# Minibinder variants against an Immunity protein 63 domain-containing protein

The target is an Immunity protein 63 domain-containing protein from Verrucomicrobiota.

Target sequence: MDLYHTTDMDGVSELNPDEARMEQLIAQLDMPHFEEADHPDLSLVHDPSGWTLTLYPSGIVTYENLEDEDDQPRFMTGILRAKALQLWKSLARGDIEGLNGLPWLRDEV

Starting binder sequence: LEEIYRRLKRIARLSLEQADTPEDYDAFEKLYDKLEKRIEESGSPELAELFDYYYPRFRARRAEFEAELAAAQ

The predicted pose of the binder on its target:
Amino acid sequence: MDLYHTTDMDGVSELNPDEARMEQLIAQLDMPHFEEADHPDLSLVHDPSGWTLTLYPSGIVTYENLEDEDDQPRFMTGILRAKALQLWKSLARGDIEGLNGLPWLRDEV
Amino acid sequence: LEEIYRRLKRIARLSLEQADTPEDYDAFEKLYDKLEKRIEESGSPELAELFDYYYPRFRARRAEFEAELAAAQ
């Protein structure tokens, strides 16, 4: 069992939240004042790898590695809350290869 | 440097407040090892001082946990 942690809209980090707790955190995205918070996003970090999924109220999800400063963040749009939960569960169990295989976009000109 | 600082502070808080199993402590030890290497490579004396503040506290907490576990056996 690998370590992972979440950080919520108030900047509070929590070690190894279970699925029910992840659902509660994801529900914060729909709270009326979420976008006005100091941290208007939610994140889950797979601590051994540094890979991180960040969720936004808009349905944007970013995927980046905190230990690789040269890596440009990847993203997907239109991600519903149920899918966001699936992505968080995949990262929490360390399925980096599966996540890397998803159709991520990158900022390109 | 900002990202290393945030990572260290977060790891320190989680390891001191929420580690609960022998496996948690082993995993945090590895994370502290990686942070030490990143801090050394950064060349930041400020981050090195912060590491030297938190890592001994983690070690003391781990020793305390191990004593509590042995006493419960």

All structures and binding outcomes here are computed predictions, not laboratory measurements.

## Positions along binder helices 1 and 2

With Glu2 to Arg, the predicted affinity of the binder for the target falls sharply relative to the starting design, which serves as the first reference. Binder Glu2, at the beginning of helix 1, has no stable contact with the target, yet the variant cannot be placed reliably against it. The contacts do not explain this loss.

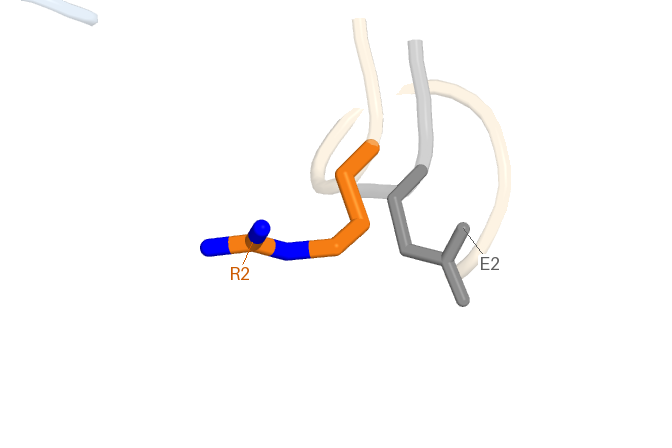
Close-up of Glu2 to Arg, with the old side chain gray and the new one orange; target residues, blue in close-ups, are too distant to be drawn here. The close-ups each come from a single predicted structure, whose polar contacts are dashed; only those that persist from model to model count as bonds in the text.

Relative to the reference, the Arg10 to Ser variant greatly reduces predicted binding. In helix 1, binder Arg10 hydrogen-bonds to target His5 and Thr7 and lies against both, as well as Ser13. With serine, the model finds no convincing bound arrangement. A small hydroxyl side chain may be unable to maintain the polar contact around target His5.

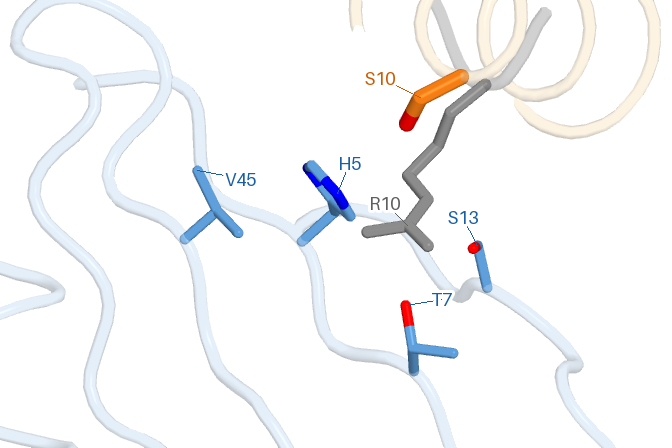
Arg10 to Ser, with target His5, Thr7, Ser13 and Val45.

For Ala27 to Phe, the prediction is much worse binding. Binder Ala27, in helix 2, rests against target Leu3, and with phenylalanine the binder's position becomes uncertain. Both side chains are nonpolar, so size is the likely problem: a space that suits a methyl group may not admit an aromatic ring.

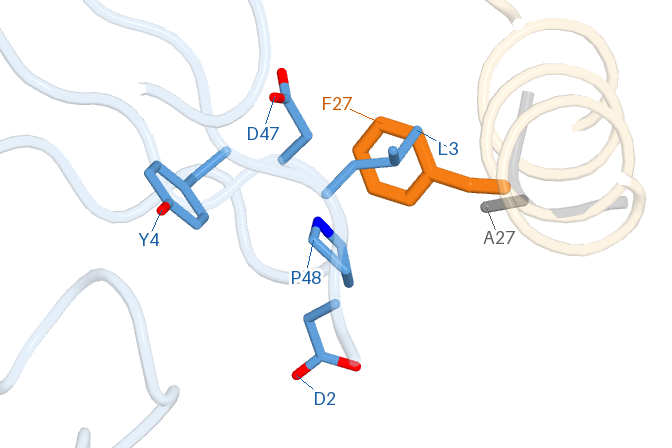
Ala27 to Phe, overlaid on the reference pose, with target Asp2, Leu3, Tyr4, Asp47 and Pro48.

With Lys34 to Leu, computed affinity drops steeply. Binder Lys34, further along helix 2, hydrogen-bonds to the backbone of target Pro48 and forms a salt bridge with Glu67. Leucine can make neither interaction, which may be why no dependable complex emerges. The starting design remains the reference.

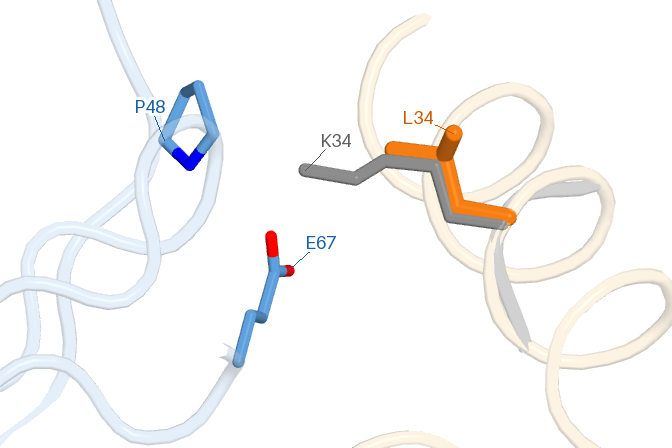
Lys34 to Leu, overlaid on the reference pose, with target Pro48 and Glu67.

## The binder's N-terminus and the target's acidic loop

The Glu3 to Lys variant greatly improves predicted binding over the reference. Binder Glu3 only grazes target Leu66, whereas Lys3 hydrogen-bonds to the backbone of target Asn65 and Asp68 and lies along Leu66 and Glu69. Elsewhere, the salt bridge to target Glu67 passes from binder Lys34 to Arg38.

This target loop carries Glu67, Asp68, Glu69 and Asp71. The edit probably relieves repulsion between like charges while supplying an amine that can donate hydrogen bonds to backbone carbonyls. Lys3 is carried forward in the new reference.

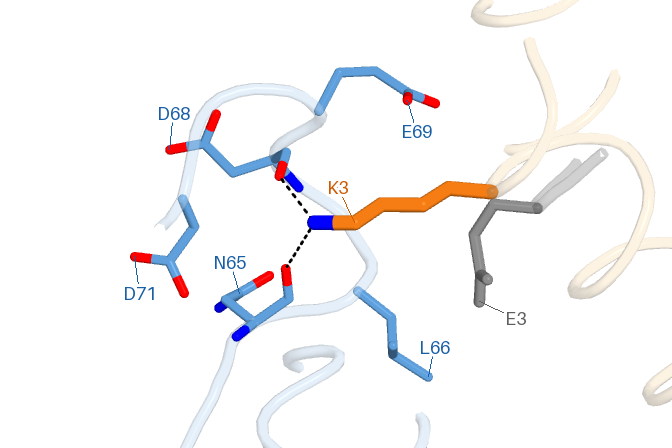
Glu3 to Lys, with target Asn65, Leu66, Asp68, Glu69 and Asp71.

For Glu2 to Arg, now made alongside Lys3, the prediction is better binding. Binder Glu2 has no persistent partner on the target, and Arg2 only brushes target Glu69, although binder Lys3 gains a contact with target Asp68.

The same edit is strongly unfavorable in the starting design, so its effect depends on context. One possibility is that extra positive charge near the acidic loop helps only once Lys3 holds this end of the helix in place. The design with Arg2 and Lys3 becomes the reference.

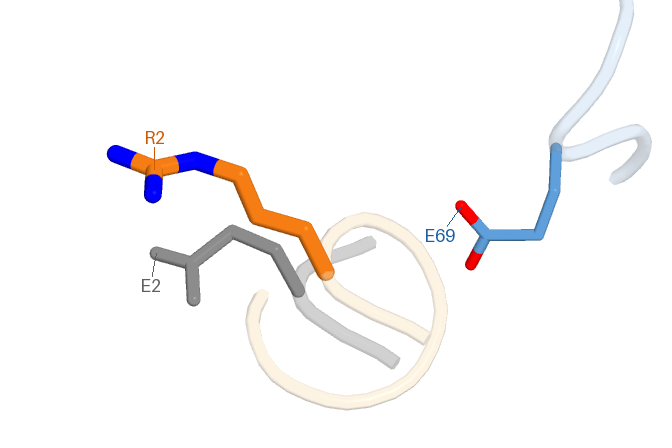
Glu2 to Arg, with target Glu69.

With Lys3 to Ile, modelled affinity falls far below that of the reference. In the reference, binder Lys3 hydrogen-bonds to the backbone of target Asn65, Asp68 and Asp71 and sits against Leu66, Asp68 and Glu69, with a further backbone hydrogen bond to Glu69. The isoleucine design has no well-defined placement. Its side chain lacks both charge and hydrogen-bond donors, which suggests that nonpolar bulk alone cannot hold this loop.

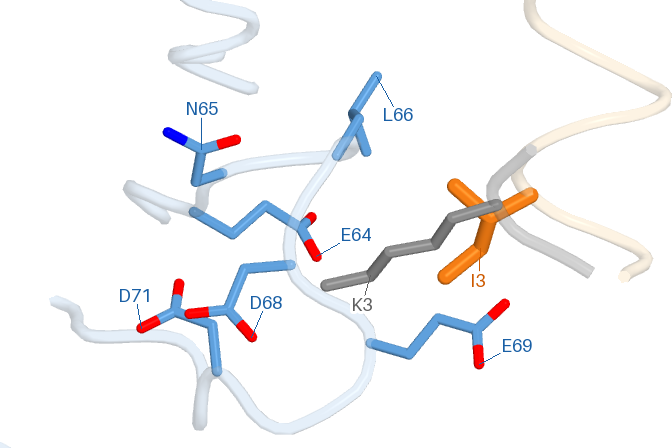
Lys3 to Ile, with target Glu64, Asn65, Leu66, Asp68, Glu69 and Asp71.

## Nonpolar contacts with the target's N-terminal region

The effect of Leu14 to Thr is a large reduction in predicted binding. Binder Leu14, in helix 1, covers the target strand residues His5 and Ser13, and with threonine the model no longer settles on a binding mode. Threonine is shorter, more polar and branched at the beta carbon, so it may both fall short of the strands and suit the helix less well.

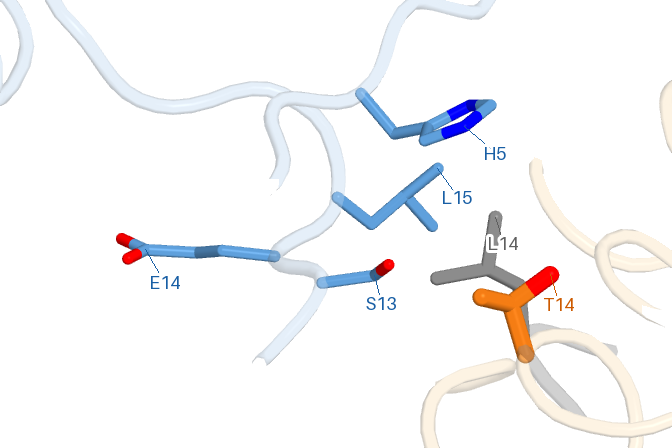
Leu14 to Thr, overlaid on the reference pose, with target His5, Ser13, Glu14 and Leu15.

For Phe28 to Trp, the computed result is much worse binding. From helix 2, binder Phe28 makes hydrophobic contact with target Leu3 and Leu15. Tryptophan preserves the aromatic character, but the resulting complex is poorly determined. Its larger double ring probably does not fit the space beside these leucines.

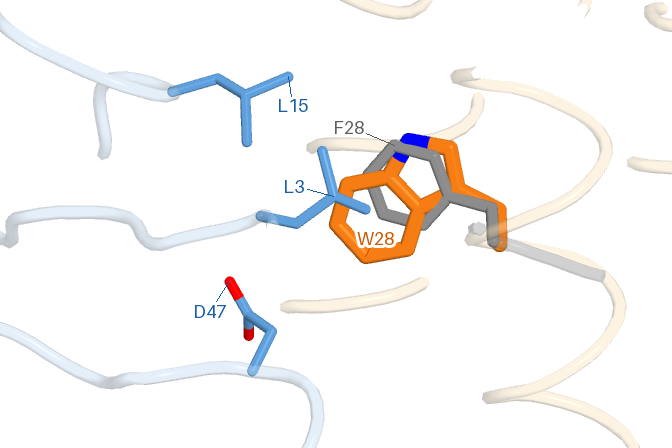
Phe28 to Trp, with target Leu3, Leu15 and Asp47.

## Charged side chains around target Leu66

With Arg7 to Asn, predicted affinity falls a long way. Binder Arg7, in helix 1, forms salt bridges with target Asp47 and Glu67, hydrogen-bonds to the Asp47 backbone and leans on Leu66. Asn7 keeps only the Leu66 contact, presumably because a short, neutral amide cannot link the acidic groups of separate loops.

Other contacts shift as well. Binder Lys3 gains a salt bridge with target Glu64 but no longer rests against Asp68, and binder Arg10 loses its hydrogen bonds to target His5 and Ser13. New contacts from binder Leu14 to target Glu14 and from binder Lys34 to target Glu67 do not make up the difference.

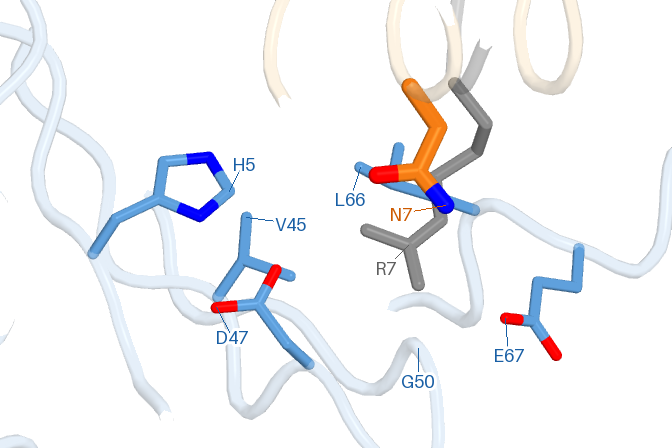
Arg7 to Asn, with target His5, Val45, Asp47, Gly50, Leu66 and Glu67.

Relative to the reference, the Arg38 to Glu variant severely weakens modelled binding. Binder Arg38, in helix 2, hydrogen-bonds to the backbone of target Leu66, lies against Glu67 and forms salt bridges with Glu67 and Glu69. After the charge reversal, the binder has no trustworthy position on the target. Glutamate would be expected to repel the carboxylates that arginine attracts.

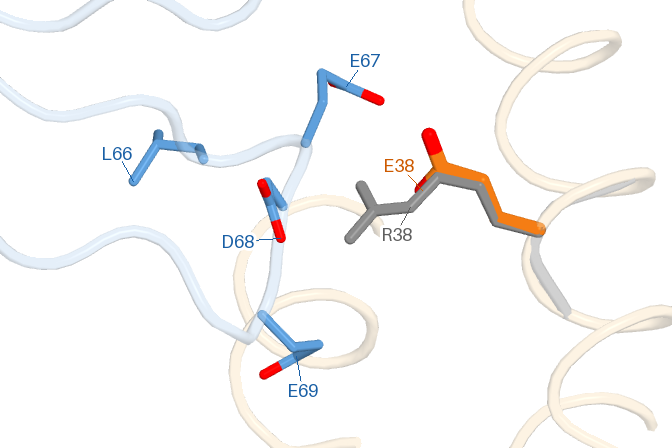
Arg38 to Glu, overlaid on the reference pose, with target Leu66, Glu67, Asp68 and Glu69.

For Lys3 to Arg, the prediction is worse binding, though the loss is smaller than with isoleucine. Binder Arg3 retains the hydrogen bonds to target Asn65, Asp68, Glu69 and Asp71 and adds a salt bridge with Glu64. It still lies along target Leu66 and Glu69, but no longer against Asp68.

These contacts do not clearly account for the decline. The compact amine of lysine may fit among the backbone carbonyls better than a broad, flat guanidinium group. The reference keeps Lys3.

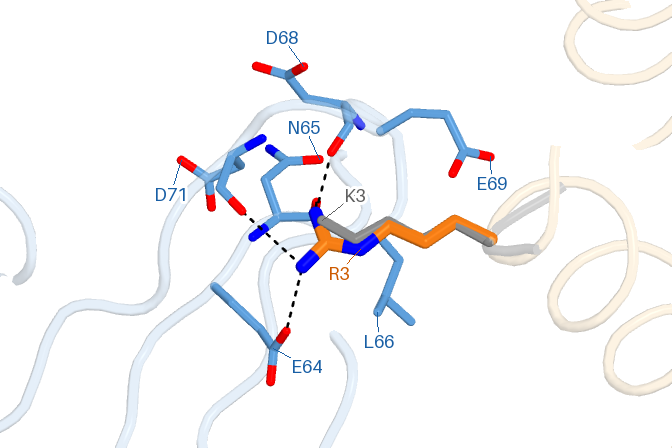
Lys3 to Arg, with target Glu64, Asn65, Leu66, Asp68, Glu69 and Asp71.

## The central turns of binder helices 1 and 2

With Lys30 to Pro, predicted affinity stays about where it was. Neither residue at this helix 2 position makes a lasting contact with the target, and the only change elsewhere is that binder Lys3 stops resting against target Asp68. Proline often disrupts helices, so its tolerance here should not be generalized. The edit is not carried forward.

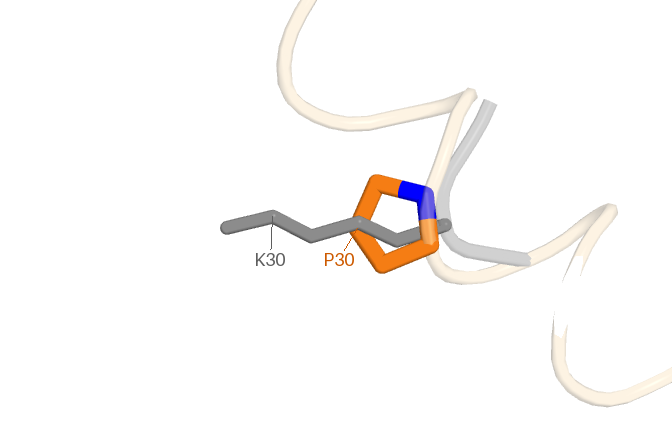
Lys30 to Pro, with no target residue near enough to be drawn.

The Leu14 to Val variant greatly reduces computed binding relative to the reference. Binder Leu14 contacts target His5 and Ser13, whereas valine leaves the complex without a reliable arrangement. Valine resembles threonine in shape but is nonpolar, so polarity alone is unlikely to explain the losses at this position. Their shared short reach and beta branching are more plausible causes.

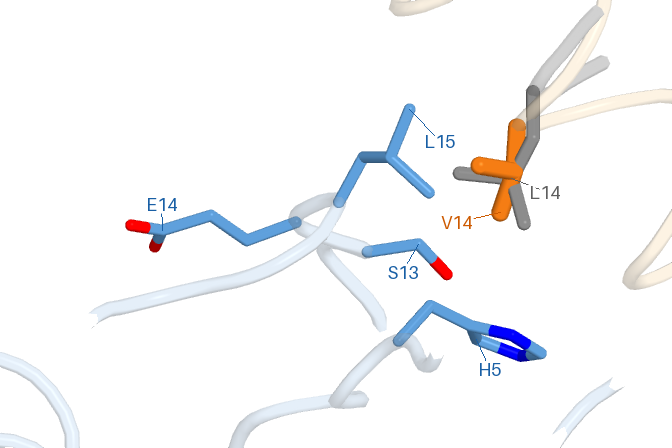
Leu14 to Val, with target His5, Ser13, Glu14 and Leu15.

For Leu31 to Asn, the modelled outcome is much worse binding. Binder Leu31, in helix 2, sits against target Asp47. Although asparagine could in principle hydrogen-bond to an aspartate, the variant cannot be positioned with any certainty. Leucine may provide a close-fitting nonpolar surface and support the helix in ways that asparagine does not.

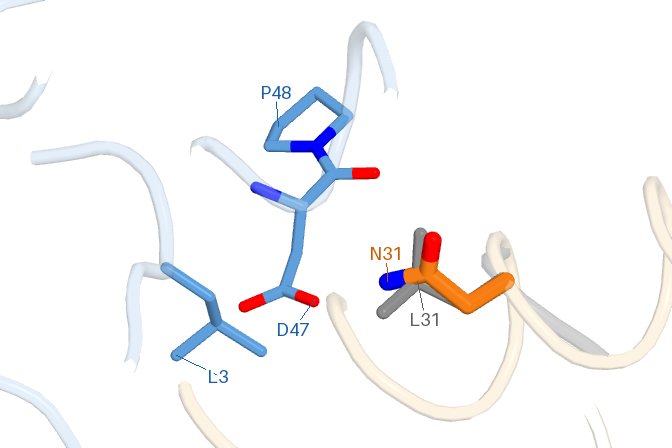
Leu31 to Asn, overlaid on the reference pose, with target Leu3, Asp47 and Pro48.

With Arg10 to Asp, the predicted affinity of the binder for the target rises. In the reference, binder Arg10 hydrogen-bonds to target His5, Thr7 and Ser13 and rests against His5. Asp10 keeps only the hydrogen bond and close contact with His5. Meanwhile, binder Arg6 gains a hydrogen bond to target Ser43 and a contact with Leu66, and binder Lys3 no longer lies against target Asp68.

Replacing a bulky positive residue one helical turn from Arg6 may let that arginine settle onto the target. A carboxylate may also be a better partner for target His5 than a serine hydroxyl, although serine was tried only in the starting design, so the comparison is indirect. Asp10 is retained.

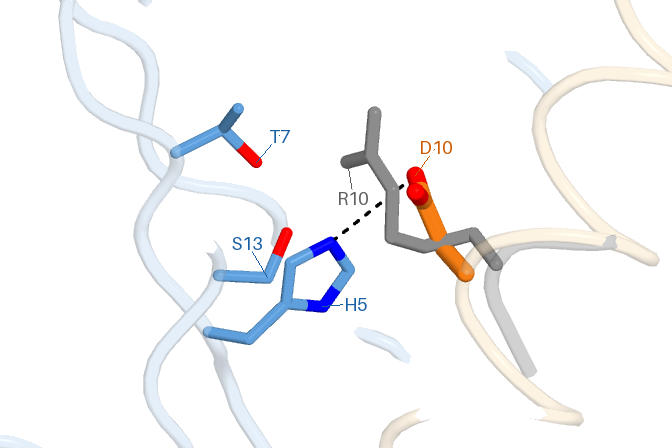
Arg10 to Asp, with target His5, Thr7 and Ser13.

## The interface as a whole

The highest-ranked design combines Glu2 to Arg, Glu3 to Lys and Arg10 to Asp. It is predicted to bind far better than the starting design, and its interface is modelled with confidence.

Final binder sequence: LRKIYRRLKDIARLSLEQADTPEDYDAFEKLYDKLEKRIEESGSPELAELFDYYYPRFRARRAEFEAELAAAQ

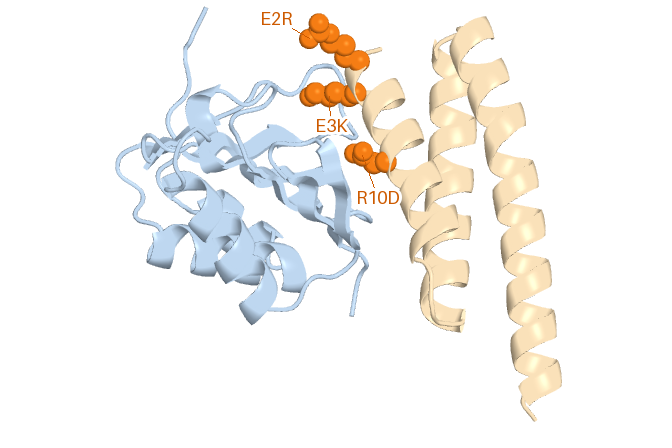
The whole final complex, with the target pale blue, the binder pale orange and the side chains that differ from the start shown as orange spheres.

The predictions favor positive side chains facing the target's acidic loops. Binder position 3 does best with lysine, which engages the target backbone at Asn65, Asp68 and Asp71. Arginine is favored at binder position 7, linking target Asp47 and Glu67, and at position 38, pairing with target Glu67 and Glu69. Binder Arg2 helps only in the presence of Lys3. The preference for positive charge is local, since binder position 10, beside target His5, does better with aspartate than with arginine.

The nonpolar contacts appear to depend on size and shape. The favored binder residues are Leu14 over the target's strands, a small Ala27 against target Leu3, Phe28 against target Leu3 and Leu15, and Leu31 against target Asp47. Binder Ile4 (through a backbone bond), Arg6 and Gln18 add hydrogen bonds, but alternatives to them are untested.

The predictions disfavor acidic or nonpolar residues at binder position 3, short neutral ones at 7 and negative charge at 38. They also disfavor short beta-branched side chains at 14, added bulk at 27 or 28 and a polar amide at 31, along with serine at 10 and leucine at 34 in the context of the starting design.